# Minibinder mutations against a YdeI/OmpD-associated protein

A tyrosine close to the C-terminus, flanked by lysines, marks the binding site on this YdeI/OmpD-associated family protein from Flavobacteriaceae. Nothing here is assayed: all structures and effects on binding are model predictions.

Target: MPEELNRILNSNKELNTSFKALIPGKRHEYCEYISEAKREATKLKRLEKITPMIIKGVGLYDKYKNC

Starting binder, 93 residues: SPNYDIDDIDDMAQFAKKILKNIKKNPKNAEHQAKEFKKPVKAALKSGKKKLKQAGGDDDDIKEKIKDAKKLLKDVDKVIKKAKRLAKEAAAS

Backbone model:
Amino acid sequence: MPEELNRILNSNKELNTSFKALIPGKRHEYCEYISEAKREATKLKRLEKITPMIIKGVGLYDKYKNC
Amino acid sequence: SPNYDIDDIDDMAQFAKKILKNIKKNPKNAEHQAKEFKKPVKAALKSGKKKLKQAGGDDDDIKEKIKDAKKLLKDVDKVIKKAKRLAKEAAAS
């Protein structure tokens, strides 16, 4: 669990509930996406992007899957 | 319908790496995924070119993302070629 993601989940109950409702594979995708970024600014931009996706209950790559 | 945007190129690059990570495990699936993924990447590139024109050609952030999209398209082509070769090798075994 990346620290930056954990921090936002701890401060936002709706987001935390939505994240925990995701299947393990989707949770892992989001964690890797944040951890892969080297720069804090990039991590924050990625966190802003994924927040509405997590609330919707979708995985990071769902819109690119053809199956 | 899914709307692909130039701002998607960042996570699209990570998706391409995911396809590549699994290429040996299931090269036929990797080939299929990479071929289908070209359409989203091209749409994101088109979106970026449109946004740059609307900004009067003067947006360095959009320019950098367009450059990244073009590189990603080339990288996806390389993934397709590798997946195709590995799928042929797997079928021969």

That tyrosine is the target's Y64, and its Y33 and Y61 also face the binder. Each round mutates the baseline, the best design so far. Mutations always belong to the binder.

## Round 1: Q14→N

The predicted verdict on Q14→N is strongly detrimental. In the binder's first helix, Q14 rests against the target's Y33, E36 and Y61 and hydrogen-bonds to that glutamate. Asparagine keeps the amide but may fall short of these partners, and no reliable pose emerges.

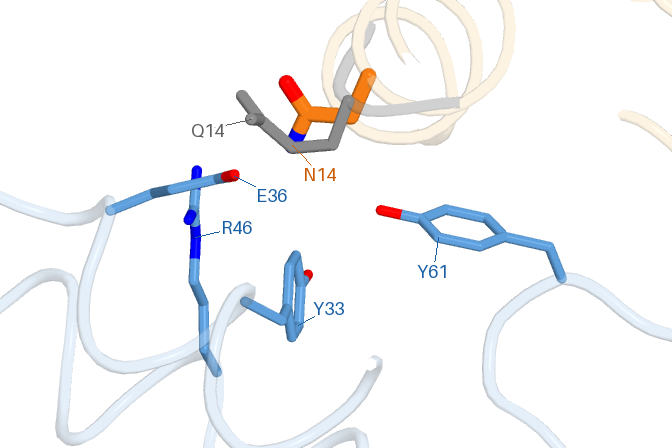
Q14→N by target Y33, E36, R46 and Y61, with the old side chain gray, the new one orange and target residues blue. Only one of the repeated predictions is pictured each time, with dashes for its possible hydrogen bonds; some don't hold up in repeat predictions, and the text doesn't count them.

## Round 2: F15→Y

F15→Y is expected to leave binding about unchanged. Either ring at this first-helix position lies against the target's Y61 and Y64, so the hydroxyl seems to add little. The binder's P40 also reaches Y64, but the baseline stays.

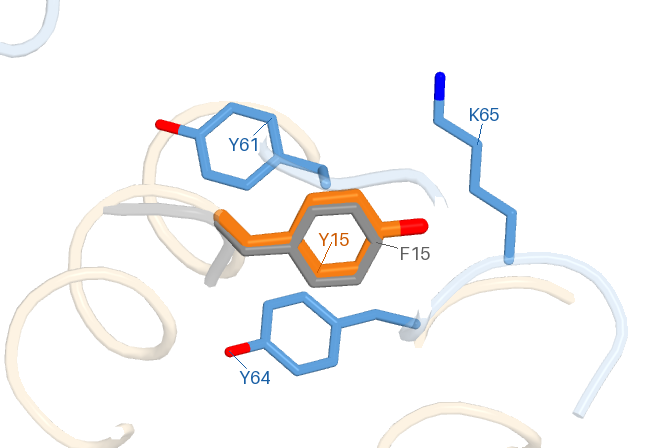
F15→Y beside target Y61, Y64 and K65.

## Round 3: D11→G

The computed change in binding for D11→G is a large decrease, with no dependable pose. D11, in the first helix, contacts the target's Y33, hydrogen-bonds to Y64 and forms a salt bridge with K49. Glycine offers no side chain and may also loosen the helix.

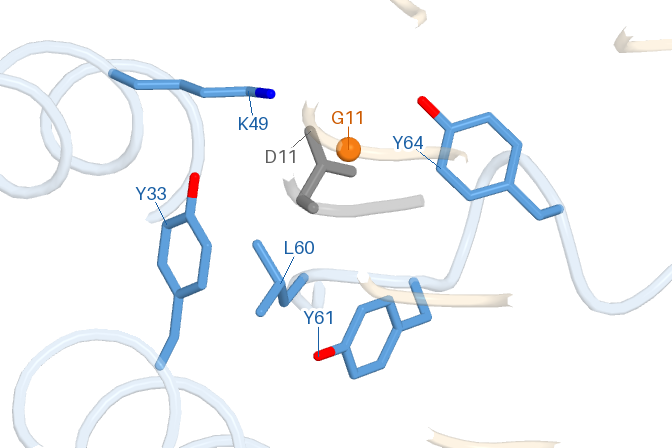
D11→G among target Y33, K49, L60, Y61 and Y64.

## Round 4: Q14→D

Q14→D is modelled as very harmful, and the binder cannot be placed with confidence. Aspartate probably lacks glutamine's reach toward the target's Y33 and Y61, and it replaces a hydrogen-bond donor with a negative charge near the target's E36.

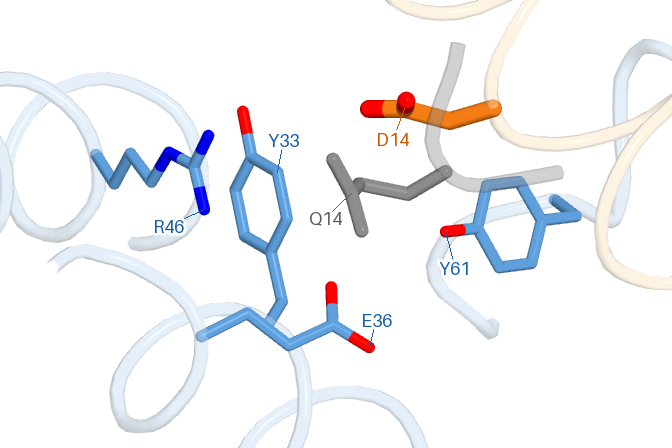
Q14→D near target Y33, E36, R46 and Y61.

## Round 5: Y4→E and D10→K

The expectation is that Y4→E with D10→K greatly weakens binding. Y4, in the binder's opening loop, lies against the target's K63 and Y64 and hydrogen-bonds to the K63 backbone. D10, in the first helix, bonds to Y33 and pairs with R46. No credible pose remains, and either the lost ring or the reversed charge could be responsible.

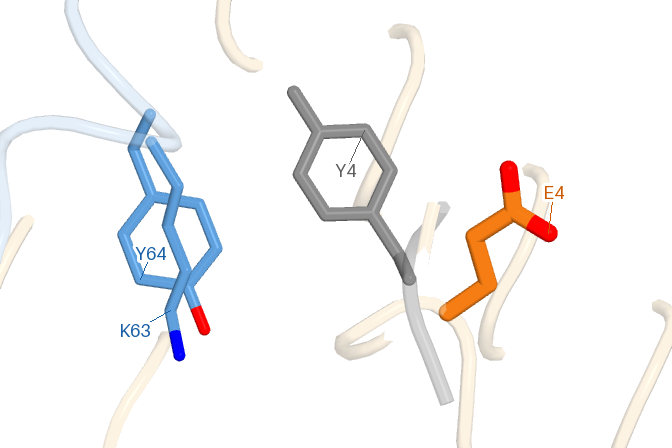
Y4→E next to target K63 and Y64.

## Round 6: M12→L and F37→W

Predicted binding drops steeply for M12→L with F37→W. The binder's M12 and F37 meet the target's Y64 from the first and second helices. A branched chain and a larger ring may distort that fit, but the pose is uncertain and neither mutation can be singled out.

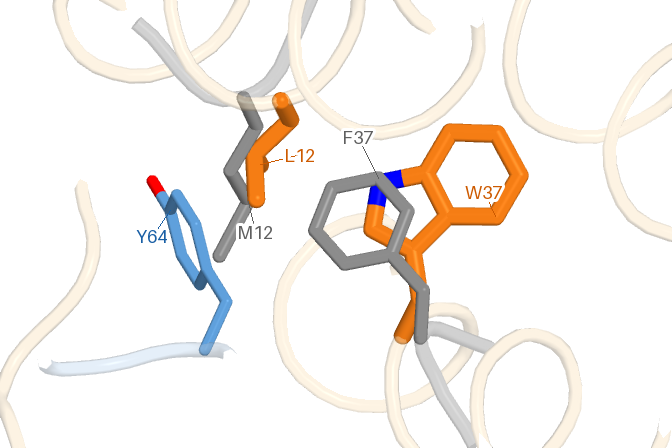
M12→L and F37→W around target Y64.

## Round 7: D11→Q and Q14→Y

The modelled verdict on D11→Q with Q14→Y is strongly unfavorable. Q11 reaches the target's M53, L60 and Y64 and bonds to the L60 backbone, but loses the K49 salt bridge. Y14 keeps glutamine's neighbors without the hydrogen bond to the target's E36. Those polar losses may matter, though the contacts do not clearly explain so large a drop.

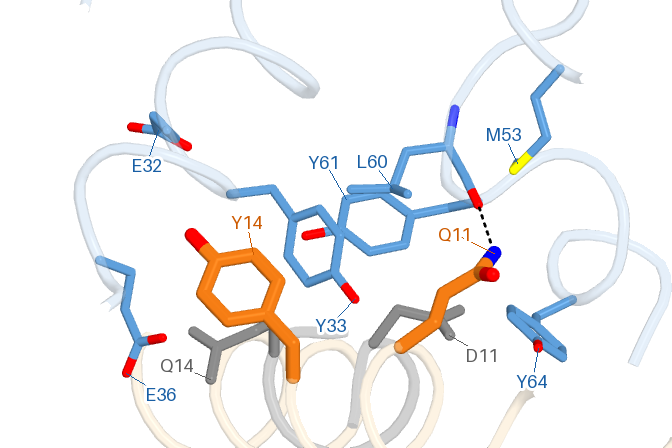
D11→Q and Q14→Y amid target E32, Y33, E36, M53, L60, Y61 and Y64.

## Round 8: D11→I

D11→I is expected to strengthen binding, and it enters the baseline. Isoleucine gives up aspartate's bonds to the target's K49 and Y64 and settles against Y33, L60 and Y61. This patch apparently suits a hydrocarbon better than a charge. The binder's D10 takes up a salt bridge with K49, perhaps offsetting the lost one.

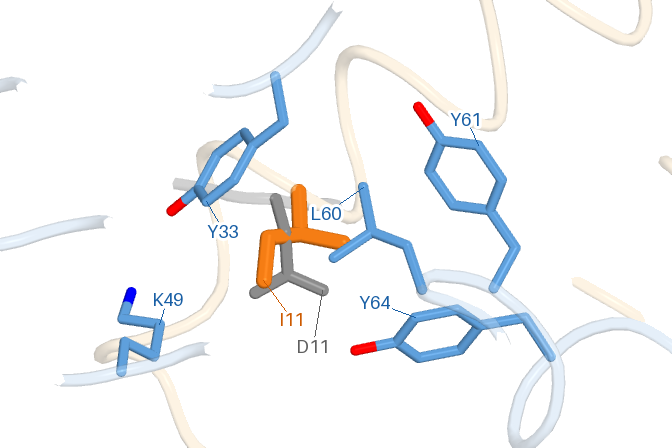
D11→I among target Y33, K49, L60, Y61 and Y64.

## Round 9: D8→L

For D8→L, the predicted change in binding is a sharp fall. D8, in the opening loop, pairs with the target's K49, whereas leucine finds no lasting partner. The binder shifts, and its Y4 no longer rests on the target's K63. The acid may help hold the loop in position.

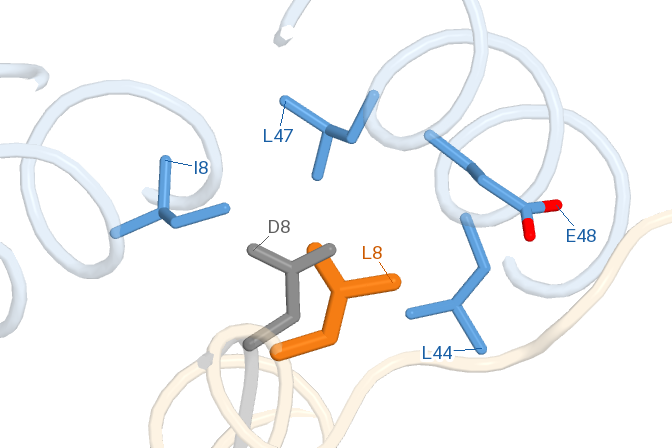
D8→L, with the old binder overlaid on the new pose, and target I8, L44, L47 and E48.

## Round 10: D8→E and K18→R

D8→E with K18→R is modelled as inconsequential, so neither is kept. E8 trades the target's K49 for a salt bridge with K63 and a hydrogen bond to Y64. In the first helix, R18 keeps lysine's contacts with the target's E29 and Y61. Conserving both charges plausibly explains the tolerance.

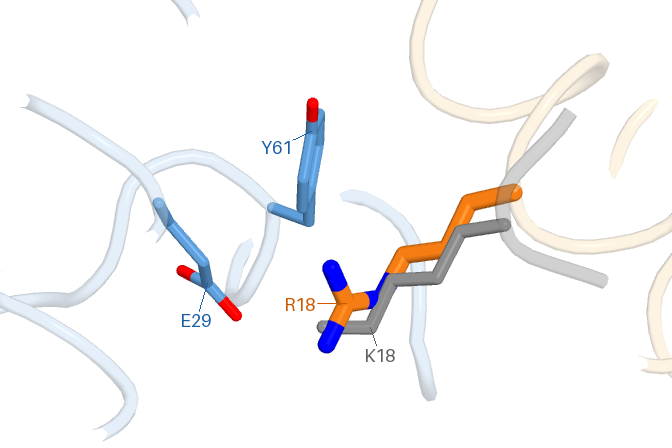
K18→R beside target E29 and Y61.

## Round 11: D10→N

The expectation for D10→N is essentially unchanged binding. Asparagine loses the salt bridges to the target's R46 and K49 and only grazes Y33, where aspartate hydrogen-bonds. Those bonds seem dispensable, or are offset as the binder's D8 gains a bridge to K63. The baseline stays.

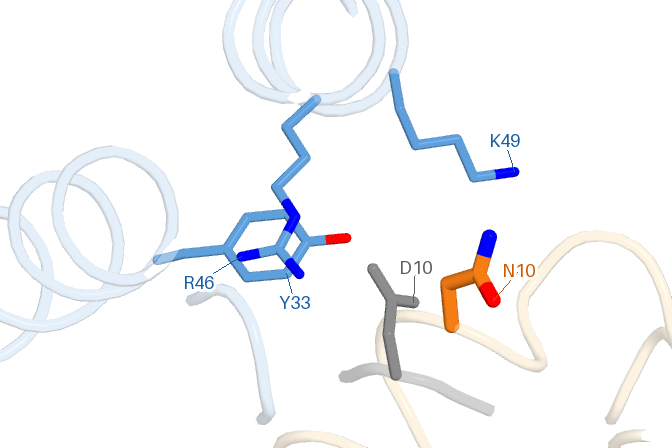
D10→N near target Y33, R46 and K49.

## Round 12: Q14→M and E36→H

Computed binding increases with Q14→M and E36→H, and both join the baseline. M14 gives up the hydrogen bond to the target's E36 but lies along it, Y61 and now Y33. In the binder's second helix, H36 rests against the target's C67, which glutamate only brushes. Closer packing at either position could explain the gain.

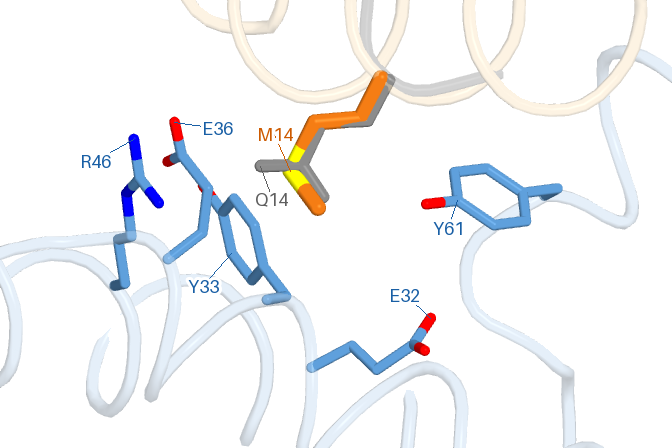
Q14→M among target E32, Y33, E36, R46 and Y61.

## Round 13: M14→L

The predicted verdict on M14→L is neutral. Leucine covers the same target residues, Y33, E36 and Y61, suggesting that nonpolar bulk matters more than sulfur. The binder's K18 loses its bridge to the target's E29 at no evident cost. Methionine stays.

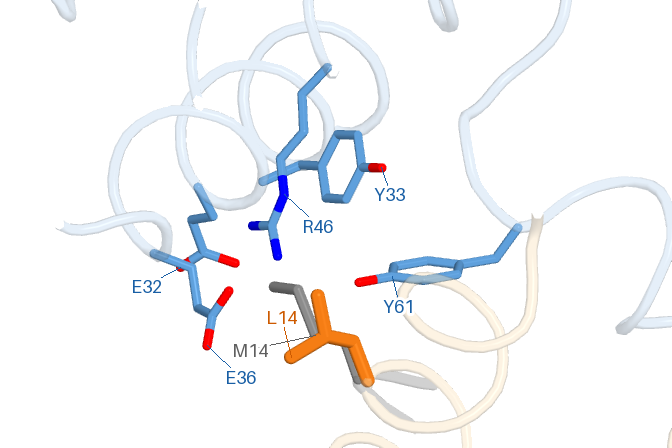
M14→L among target E32, Y33, E36, R46 and Y61.

## Round 14: M12→L and F15→A

M12→L with F15→A is expected to weaken binding severely. L12 still meets the target's Y64, but A15 keeps only Y61, losing Y64 and K65. The binder's F37 also leaves Y64. The missing ring is a plausible cause, yet M12→L appears in round 6 too and may contribute.

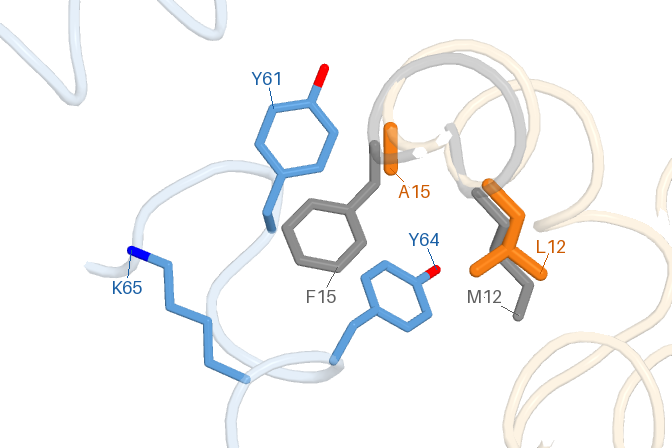
F15→A and M12→L by target Y61, Y64 and K65.

## Round 15: M12→F

The modelled change in binding for M12→F is a decrease. Both side chains touch the target's Y64, so the contacts leave the result unexplained. Flexible, unbranched methionine may simply fit better.

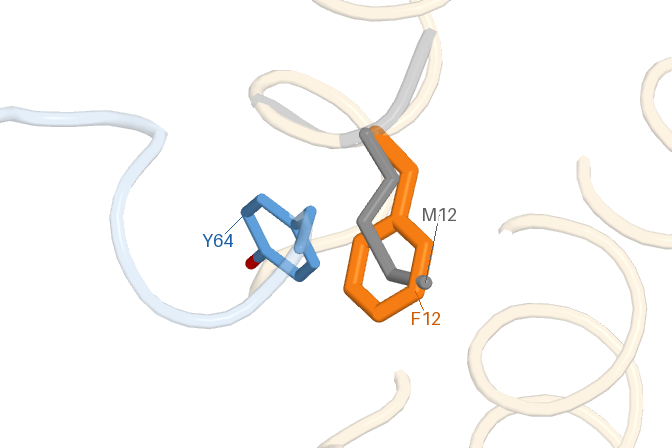
M12→F against target Y64.

## Round 16: I11→D

The I11→D reversion is predicted to be highly detrimental. Aspartate restores the bonds to the target's K49 and Y64 but loses Y61, while the binder's D8 and D10 both let go of K49. As in round 8, a charge seems poorly suited to this nonpolar patch.

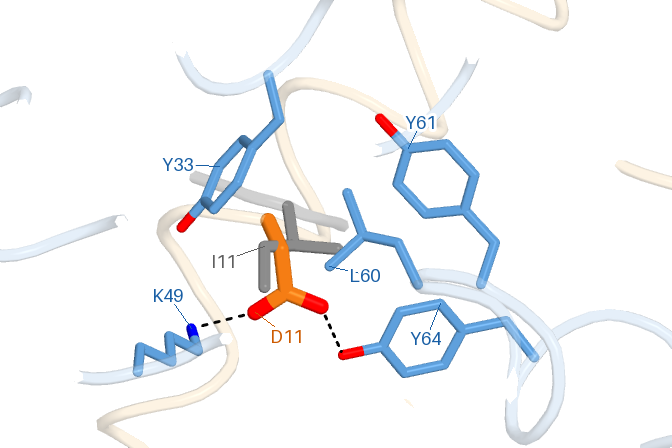
I11→D among target Y33, K49, L60, Y61 and Y64.

## Round 17: M14→T and F15→Q

The expectation is that M14→T with F15→Q makes binding much weaker. T14 keeps the target's Y33 and hydrogen-bonds to Y61 but no longer reaches its E36. Q15 retains Y61 while losing Y64 and K65. These polar replacements probably cover the tyrosines less well, though their effects cannot be separated.

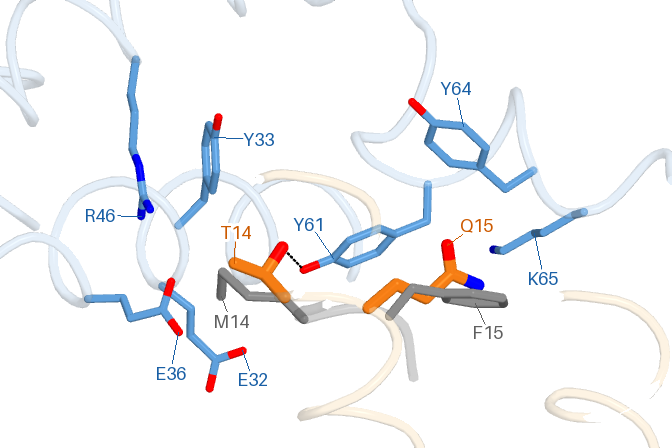
M14→T and F15→Q facing target E32, Y33, E36, R46, Y61, Y64 and K65.

## Round 18: I11→W and K18→L

Computed binding falls far with I11→W and K18→L. W11 spreads across the target's K49, M53, L60, Y61, K63 and Y64 but leaves Y33, as does the binder's D10. L18 keeps Y61 and loses the E29 salt bridge. That bridge also disappears in neutral rounds, so tryptophan's bulk is suspect, although it is not tried alone.

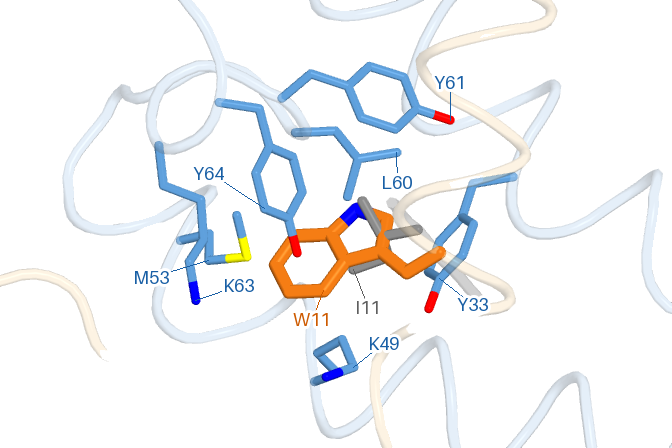
I11→W amid target Y33, K49, M53, L60, Y61, K63 and Y64.

## The resulting design

The best design carries D11→I, Q14→M and E36→H. It has a confidently modelled interface and is predicted to bind far better than the starting binder.

Final binder: SPNYDIDDIDIMAMFAKKILKNIKKNPKNAEHQAKHFKKPVKAALKSGKKKLKQAGGDDDDIKEKIKDAKKLLKDVDKVIKKAKRLAKEAAAS

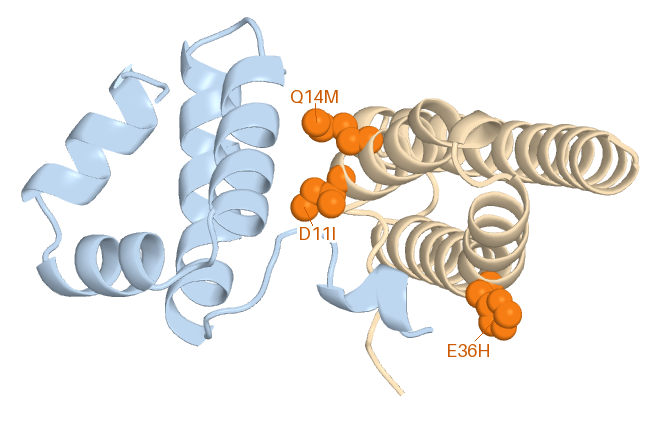
The final complex, with the target pale blue, the binder pale orange and side chains changed from the start as orange spheres.

## What the target wants

The predictions favor a largely nonpolar first helix laid across the target's Y33, L60, Y61 and Y64. Binder position 11 does best with isoleucine, and position 14 with methionine or leucine. Position 15 accepts phenylalanine or tyrosine, while position 12 prefers methionine to phenylalanine. Binder Y4 and F37 also meet the target's Y64, and H36 meets C67, but none is tested alone.

At the edge, the models favor an acid at binder position 8, near the target's K49 and K63. The salt bridges from binder D10 and K18 appear less important. The choices to avoid are glycine or aspartate at 11, short polar side chains at 14 and leucine at 8. Paired mutations also caution against tryptophan at 11 and against removing the ring at 15.